# Fitting a helical minibinder to a DUF306 domain

How do you cover a protein surface where long, positively charged side chains lie beside aromatic rings and exposed backbone? A binder has to pack against the greasy parts while giving any polar group it buries a partner. The target here is a DUF306 domain-containing protein from Gallaecimonas, and the binder has 93 residues.

Target sequence: MDKRFWLWATMAMLAGCQRPDDPSFYDTQWYLAPETVQGPLRTAASGTKGVTLRLTSDGKLSGSSGCNRYFGSYQLVNGTAFQVGAIGSTKMACLGELMQGEGLFLDRLSKANWLEQEGDTLKLYSDGFETPLRFRQQR

Starting binder: MSGLSEKERRRIEKKEELLAELEEIFKESIEKAEKMDSIEDAIEYHEDQLDKRMDELEAGIDLRDMKEIFERYNEFHAEFMREVEEIFHHHHQ

Predicted starting complex, target first:
Amino acid sequence: MDKRFWLWATMAMLAGCQRPDDPSFYDTQWYLAPETVQGPLRTAASGTKGVTLRLTSDGKLSGSSGCNRYFGSYQLVNGTAFQVGAIGSTKMACLGELMQGEGLFLDRLSKANWLEQEGDTLKLYSDGFETPLRFRQQR
Amino acid sequence: MSGLSEKERRRIEKKEELLAELEEIFKESIEKAEKMDSIEDAIEYHEDQLDKRMDELEAGIDLRDMKEIFERYNEFHAEFMREVEEIFHHHHQ
């Protein structure tokens, strides 16, 4: 391409301005879909706080586990292979089923190995679980 | 003080701002709890206000500071629970 046509590159910038598809899961509040889980995990996901996940591009994750707030680090390789570091949380006491759901969620999160977005659904796969946790952008 | 980089100074300022807001939310929740019908209402109000603010603020906080913030959160929450239990103990006598 000729350098003199770089002044015409405003058209090339418009054609080269492909909408950068920032992964829409960064800085988005993701809510665990309660209809896709059962037992105490559904109770936590259906509660006032819900079970939520937010990922920032600097490698931080945080949210609600149904009762407590949690945070941790993550790594994402090739946009899909997912690893979660140590998770810290607040230590509030809640009703027993919420606490049980919190434990189930944080266990799944700590074992995460694969993250995948399909449309408005974020899927989180974990070691030892055949089906993913499914999150949506809206409650 | 003057030995901190600008980036480090801004990090500490964000941490301190969040800690100050947590303390203010705690104090306001206690004041409002005295006017509520039940301890469940007081806890729900407090947690709702707190979760909304934490969702907004956590994204801007460096991971290294989150442990200290959550430790202070636990201290504030424990004090909140003690205060509201005392308030509603008197209401139910």

All structures and binding outcomes below are predictions from modelled target–binder complexes, not measurements.

Initially, the binder's helix 2 presents acidic residues to target K49 and R69, while helix 3 lies across target F71, T90 and M92. Each mutant is compared with the parent sequence, meaning the best design up to that point.

## E47R

With E47R, predicted affinity rises sharply, and this mutant becomes the parent sequence. On helix 2, E47 forms a salt bridge with target K49; arginine instead lies against target M92. Binder E58, M66 and Y73 gain packing, while A59 and I61 lose backbone hydrogen bonds to target K60. Arginine's long chain suits a methionine neighbour, though the wider resettling may matter as much.

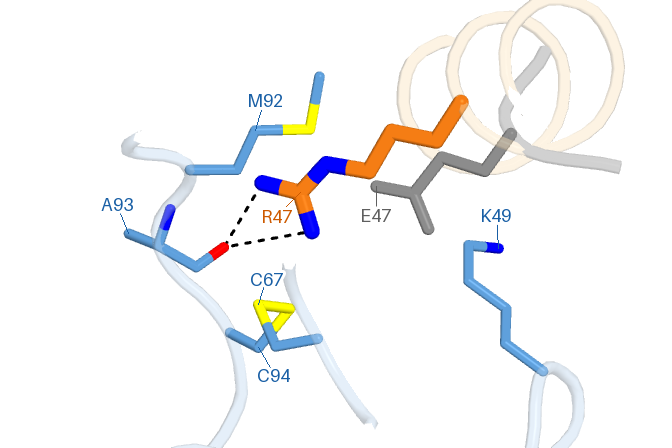
E47R, with the old side chain gray, the new one orange, and target residues including K49 and M92 blue. Here and below, any dashes link polar atoms that lie close in one sampled model; the discussion ignores those that don't recur across predictions.

## D51E and H77K

The predicted effect of D51E with H77K is strongly negative, and no reliable pose emerges. In the parent sequence, D51 touches target K49 and pairs with R69, while H77 rests on target M92. A longer acid or an added positive charge could disturb either end of this patch.

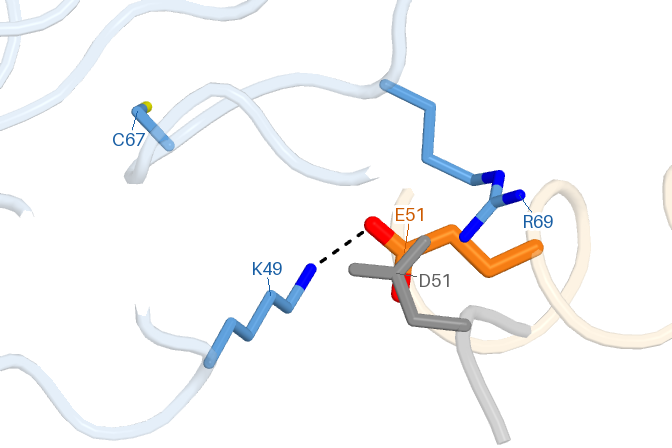
D51E beside target K49, C67 and R69.

## L63A and F70W

L63A plus F70W ranks far worse, leaving the binder's placement uncertain. Both original helix 3 residues contact target F71, and binder F70 also reaches target R69, Y70, S89 and T90. Alanine may leave a gap, or tryptophan may crowd the surface.

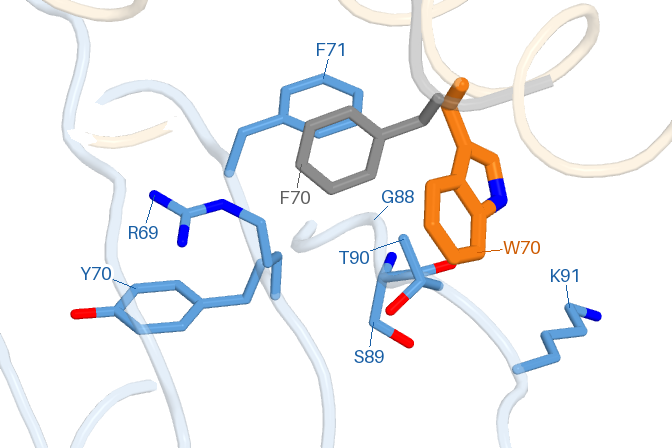
F70W laid onto the earlier pose, near target R69, F71 and T90.

## E31K

E31K is much less likely to bind, by the model. Neither side chain at this helix 1 position steadily touches the target, yet the packing gained earlier by binder E58, M66 and Y73 disappears. The effect looks indirect, and the contacts don't reveal its cause.

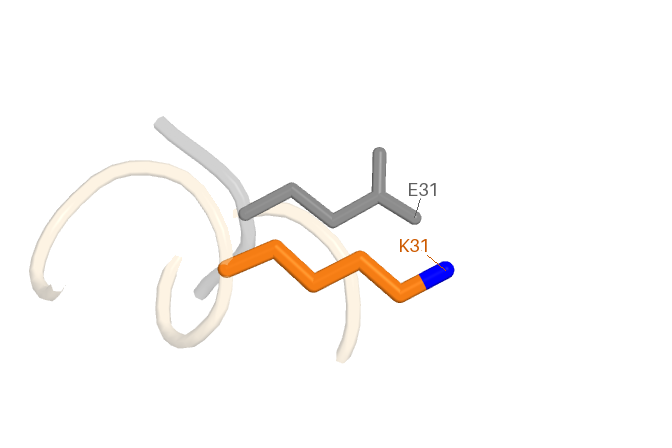
E31K, with no target residue close enough to draw.

## R47E and F70I

Combining R47E and F70I makes the modelled interaction far weaker, with no dependable pose. The reversion undoes a helpful mutation, while branched isoleucine replaces the broad ring lying against target R69 and F71. Their separate costs are unknown.

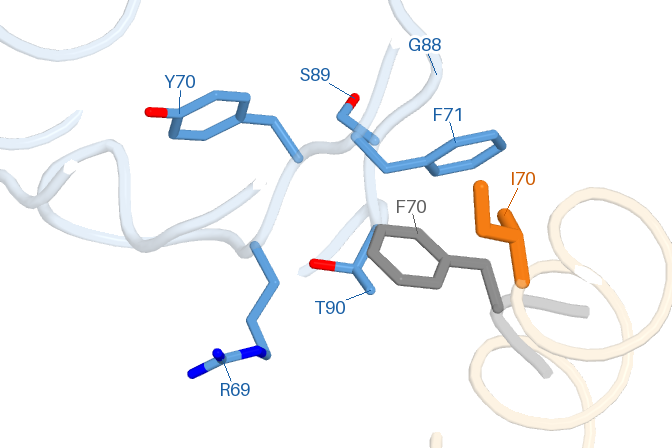
F70I overlaid on the earlier pose, near target R69, F71 and T90.

## H46F and E71D

H46F with E71D ranks better, and both mutations carry forward. Neither binder position, on helix 2 and helix 3 respectively, holds a target contact before or after. A change in helix packing is conceivable, but the interface offers no explanation.

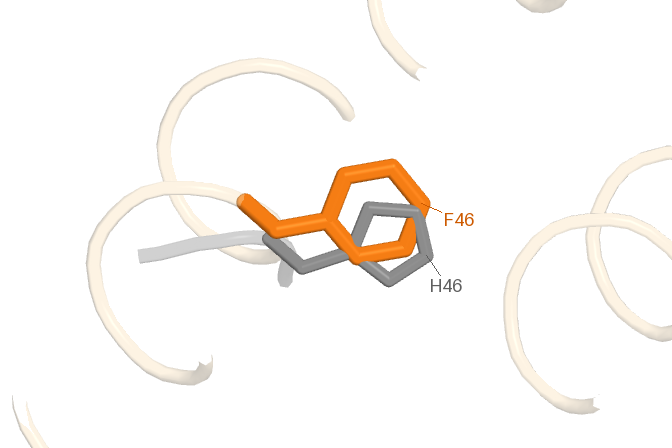
H46F, with no target residue within drawing range.

## R47E, D51E and G60E

Predicted affinity falls with R47E, D51E and G60E. Binder residue 47 now only grazes target M92, and E51 keeps the salt bridge to target R69 but loses the one D51 makes with K49. Binder E60, replacing a glycine with no steady contact, merely brushes target K60. Extra acid is apparently not enough, even on a basic surface.

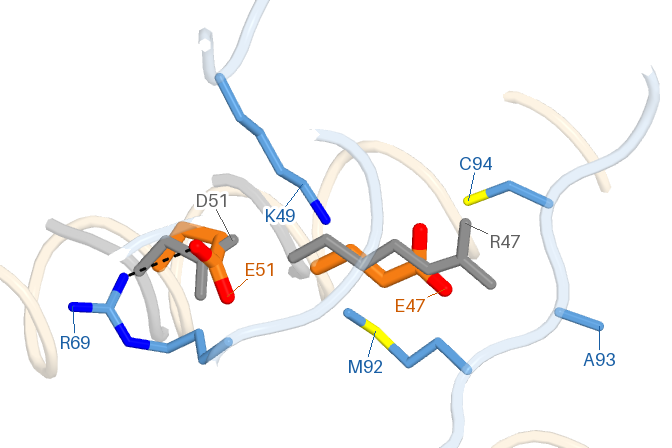
D51E and R47E near target K49, R69 and M92.

## F26L

F26L ranks about level, so the parent sequence stays. This helix 1 position has no lasting target contact, and the smaller hydrophobic side chain seems tolerated.

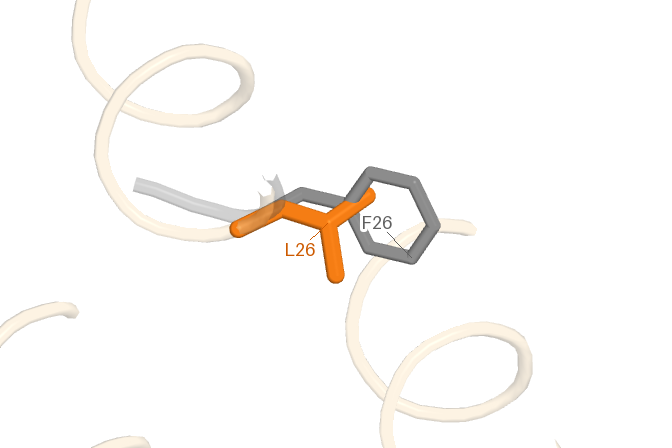
F26L, with no target residue near enough to show.

## E58D and Y73M

For E58D with Y73M, the predicted effect is large and negative. Binder E58 hydrogen-bonds to target S62, makes a backbone hydrogen bond with K60 and forms a salt bridge with R69. Aspartate, one carbon shorter, holds none of these. Binder M73 keeps target T90 but loses tyrosine's contacts with R69 and M92. Either loss could contribute.

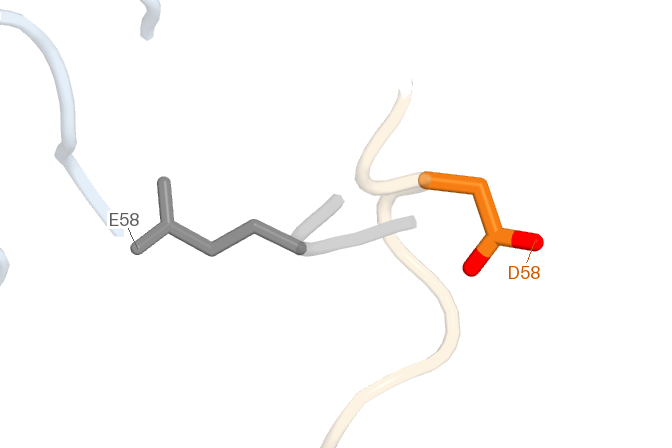
E58D, with the old binder laid onto the new pose and no target residue close enough to draw.

## E31K, K52E and V84A

Together, E31K, K52E and V84A leave predicted affinity essentially unchanged and are not kept. None of these positions steadily contacts the target. E31K's earlier penalty thus appears to depend on context: K52E might offset its charge, but V84A and the updated parent sequence are also differences.

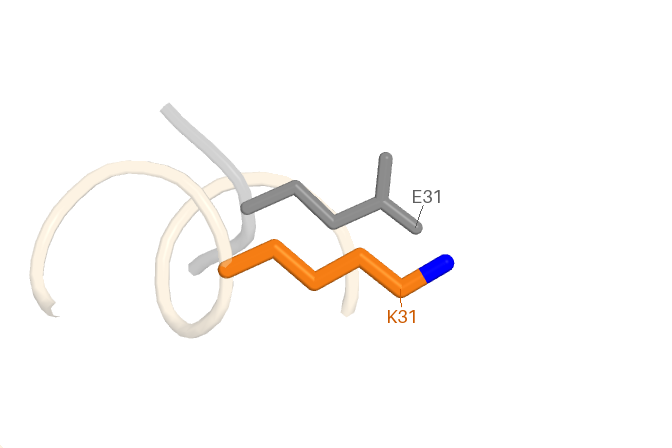
E31K, with no target residue in drawing range.

## I30V

I30V makes no appreciable difference to the modelled interaction and is set aside. It trims one carbon from a helix 1 residue with no steady target contact either way.

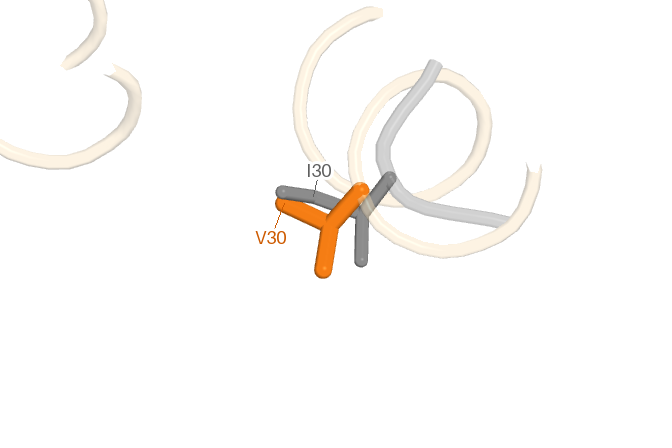
I30V, with no target residue close enough to appear.

## D62E, N74D and V84A

The mutant carrying D62E, N74D and V84A is more likely to bind, by the model, and becomes the parent sequence. Binder D74 retains asparagine's contact with target T90 and hydrogen bond to the K91 backbone, and adds packing against K91, whose charge may suit an acid. In the binder's loop, E62 now brushes target K60, and neighbouring L63 gains target G72. A84 remains out of contact. No mutation can claim the gain alone.

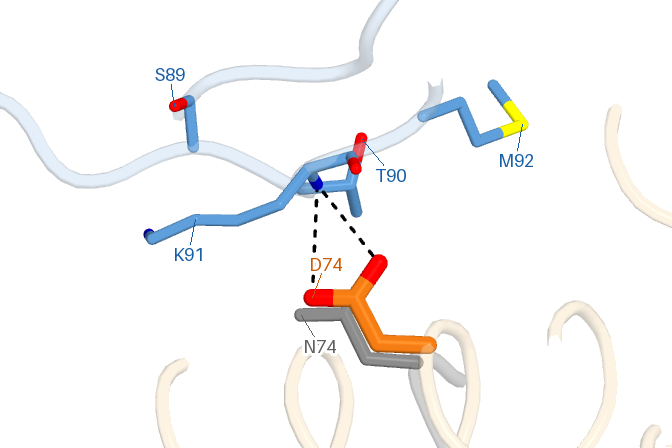
N74D beside target T90, K91 and M92.

## A59F, L63W and H77F

A59F, L63W and H77F together rank far worse. Binder F59 packs against target R54 and T56, which alanine only skims, and F77 still meets target M92. However, W63 loses leucine's contacts with target K60 and S73, and binder E58 and M66 lose contacts with K60 too. The added bulk may pry this edge away.

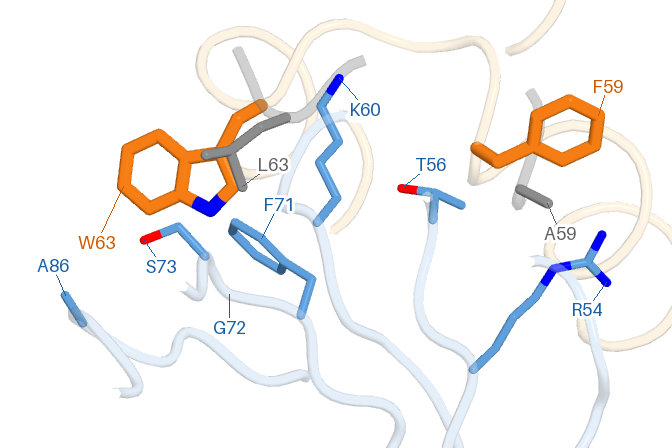
L63W and A59F near target R54, T56, K60 and F71.

## M54E

M54E causes a steep fall in predicted affinity. Methionine on helix 2 packs against target R69; glutamate does too, and adds a salt bridge. But binder D51 loses its own bridge to R69, E58 its hydrogen bond to target S62, and R47 its contact with target M92. Another acid probably competes for an arginine already well supplied with partners.

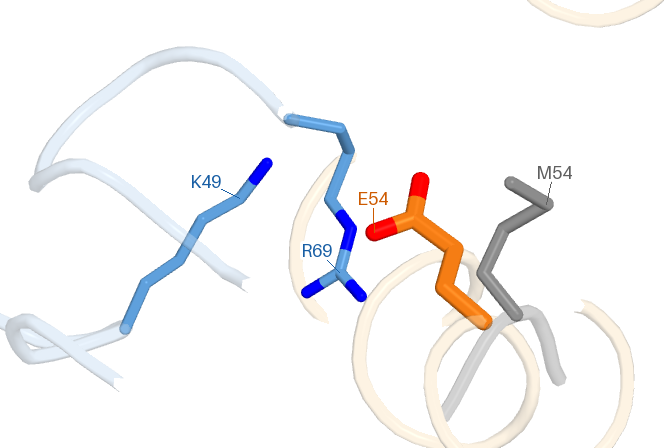
M54E near target K49 and R69.

## E58H

The modelled interaction gets much weaker with E58H. Histidine gives up glutamate's links to target K60, S62 and R69, and only grazes target D27 and R54. A mostly neutral ring seems a poor substitute for a flexible acid.

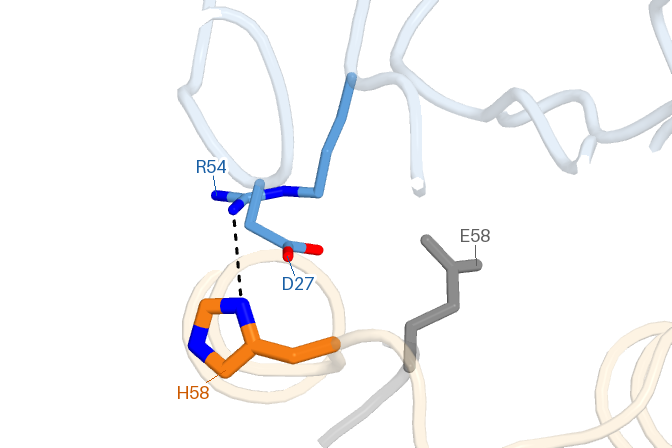
E58H near target D27 and R54, with the old binder laid onto the new pose.

## E58K

E58K ranks far below the parent sequence. Lysine has ample length but finds no steady target contact, plausibly because target K60 and R69 repel it. Alongside the aspartate and histidine mutants, this suggests that position 58 needs both reach and negative charge.

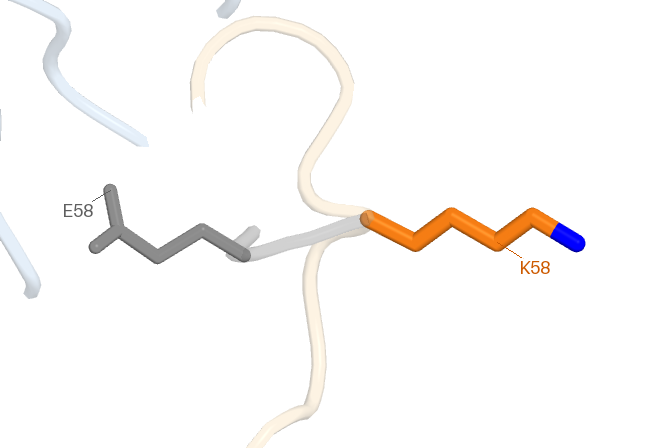
E58K, with the old binder laid onto the new pose and no target residue near enough to draw.

## L63W and H77L

L63W with H77L has a strongly negative predicted effect. Binder L77 preserves the contact with target M92, while W63 again keeps target F71 and G72 but loses K60 and S73. That repeated pattern points to tryptophan's bulk, although both W63 mutants also replace H77.

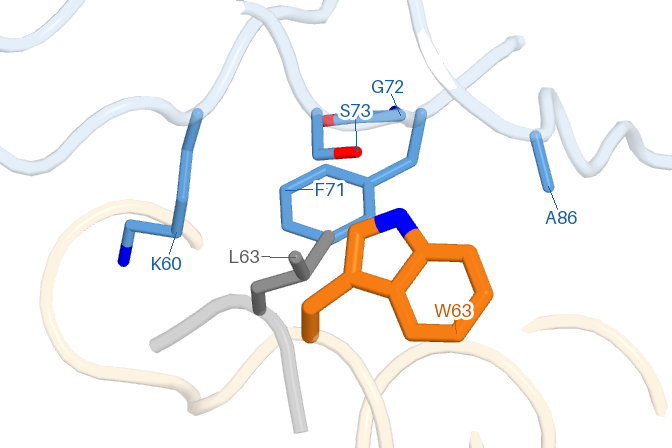
L63W beside target K60, F71, G72 and S73.

## E58W, A59Q and F70Q

With E58W, A59Q and F70Q, binding is far less likely, by the model, and the pose shifts. Binder W58 trades glutamate's polar network for packing on target F71, while Q59 takes over hydrogen bonds to target K60 and S62. Binder Q70 keeps target F71, touches G88 and bonds to the S89 backbone, but abandons R69, Y70 and T90. The new bonds apparently cannot replace the lost salt bridge and packing.

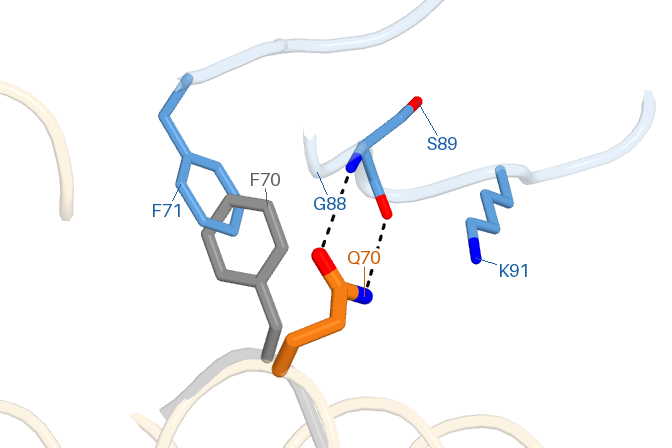
F70Q near target F71, G88 and S89, with the old binder laid onto the new pose.

## F70M

F70M leaves predicted affinity about where it was and is not adopted. Methionine keeps target R69, F71 and T90 while losing Y70 and S89, and binder R47 slips off target M92. A flexible hydrophobic chain seems able to stand in for the ring.

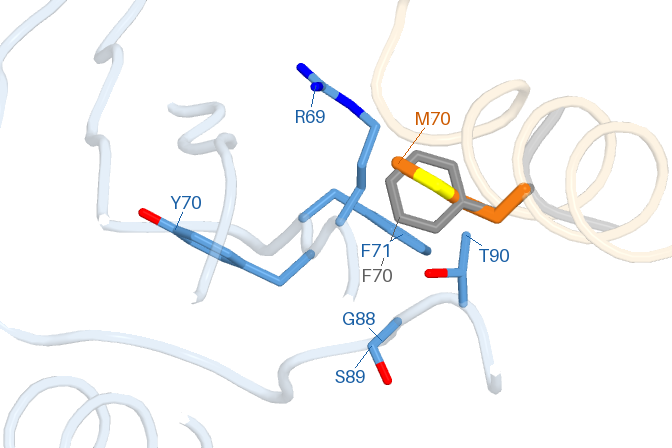
F70M against target R69, F71 and T90.

## What this target wants

The best design carries H46F, E47R, D62E, E71D, N74D and V84A, and ranks far above the start, with a confidently predicted interface.

Final binder: MSGLSEKERRRIEKKEELLAELEEIFKESIEKAEKMDSIEDAIEYFRDQLDKRMDELEAGIELRDMKEIFDRYDEFHAEFMREAEEIFHHHHQ

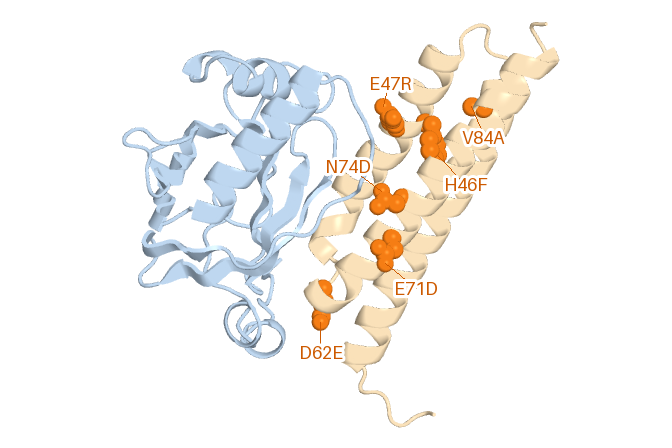
The final complex, with the target pale blue, the binder pale orange and mutated side chains as orange spheres.

On helix 2, the predictions favor well-spaced acids around target R69: binder D51, which also pairs with target K49; D55, which also bonds to target Q29; and especially E58, which reaches target S62. Among them, binder position 54 does better as methionine than as another acid. Position 47, near target M92, prefers arginine to glutamate.

On helix 3, they favor moderately sized hydrophobic residues over target F71: binder L63, M66, and phenylalanine or methionine at 70. Binder Y73 and H77 cover target M92, with D74 at the target's K91 backbone, though these three are never varied alone.

The predictions argue against replacing E58, crowding target R69 with more acid and, less certainly, adding bulk at binder position 63. Judge each new contact by what it displaces, and check mutations away from the interface too, since they can move predicted affinity either way.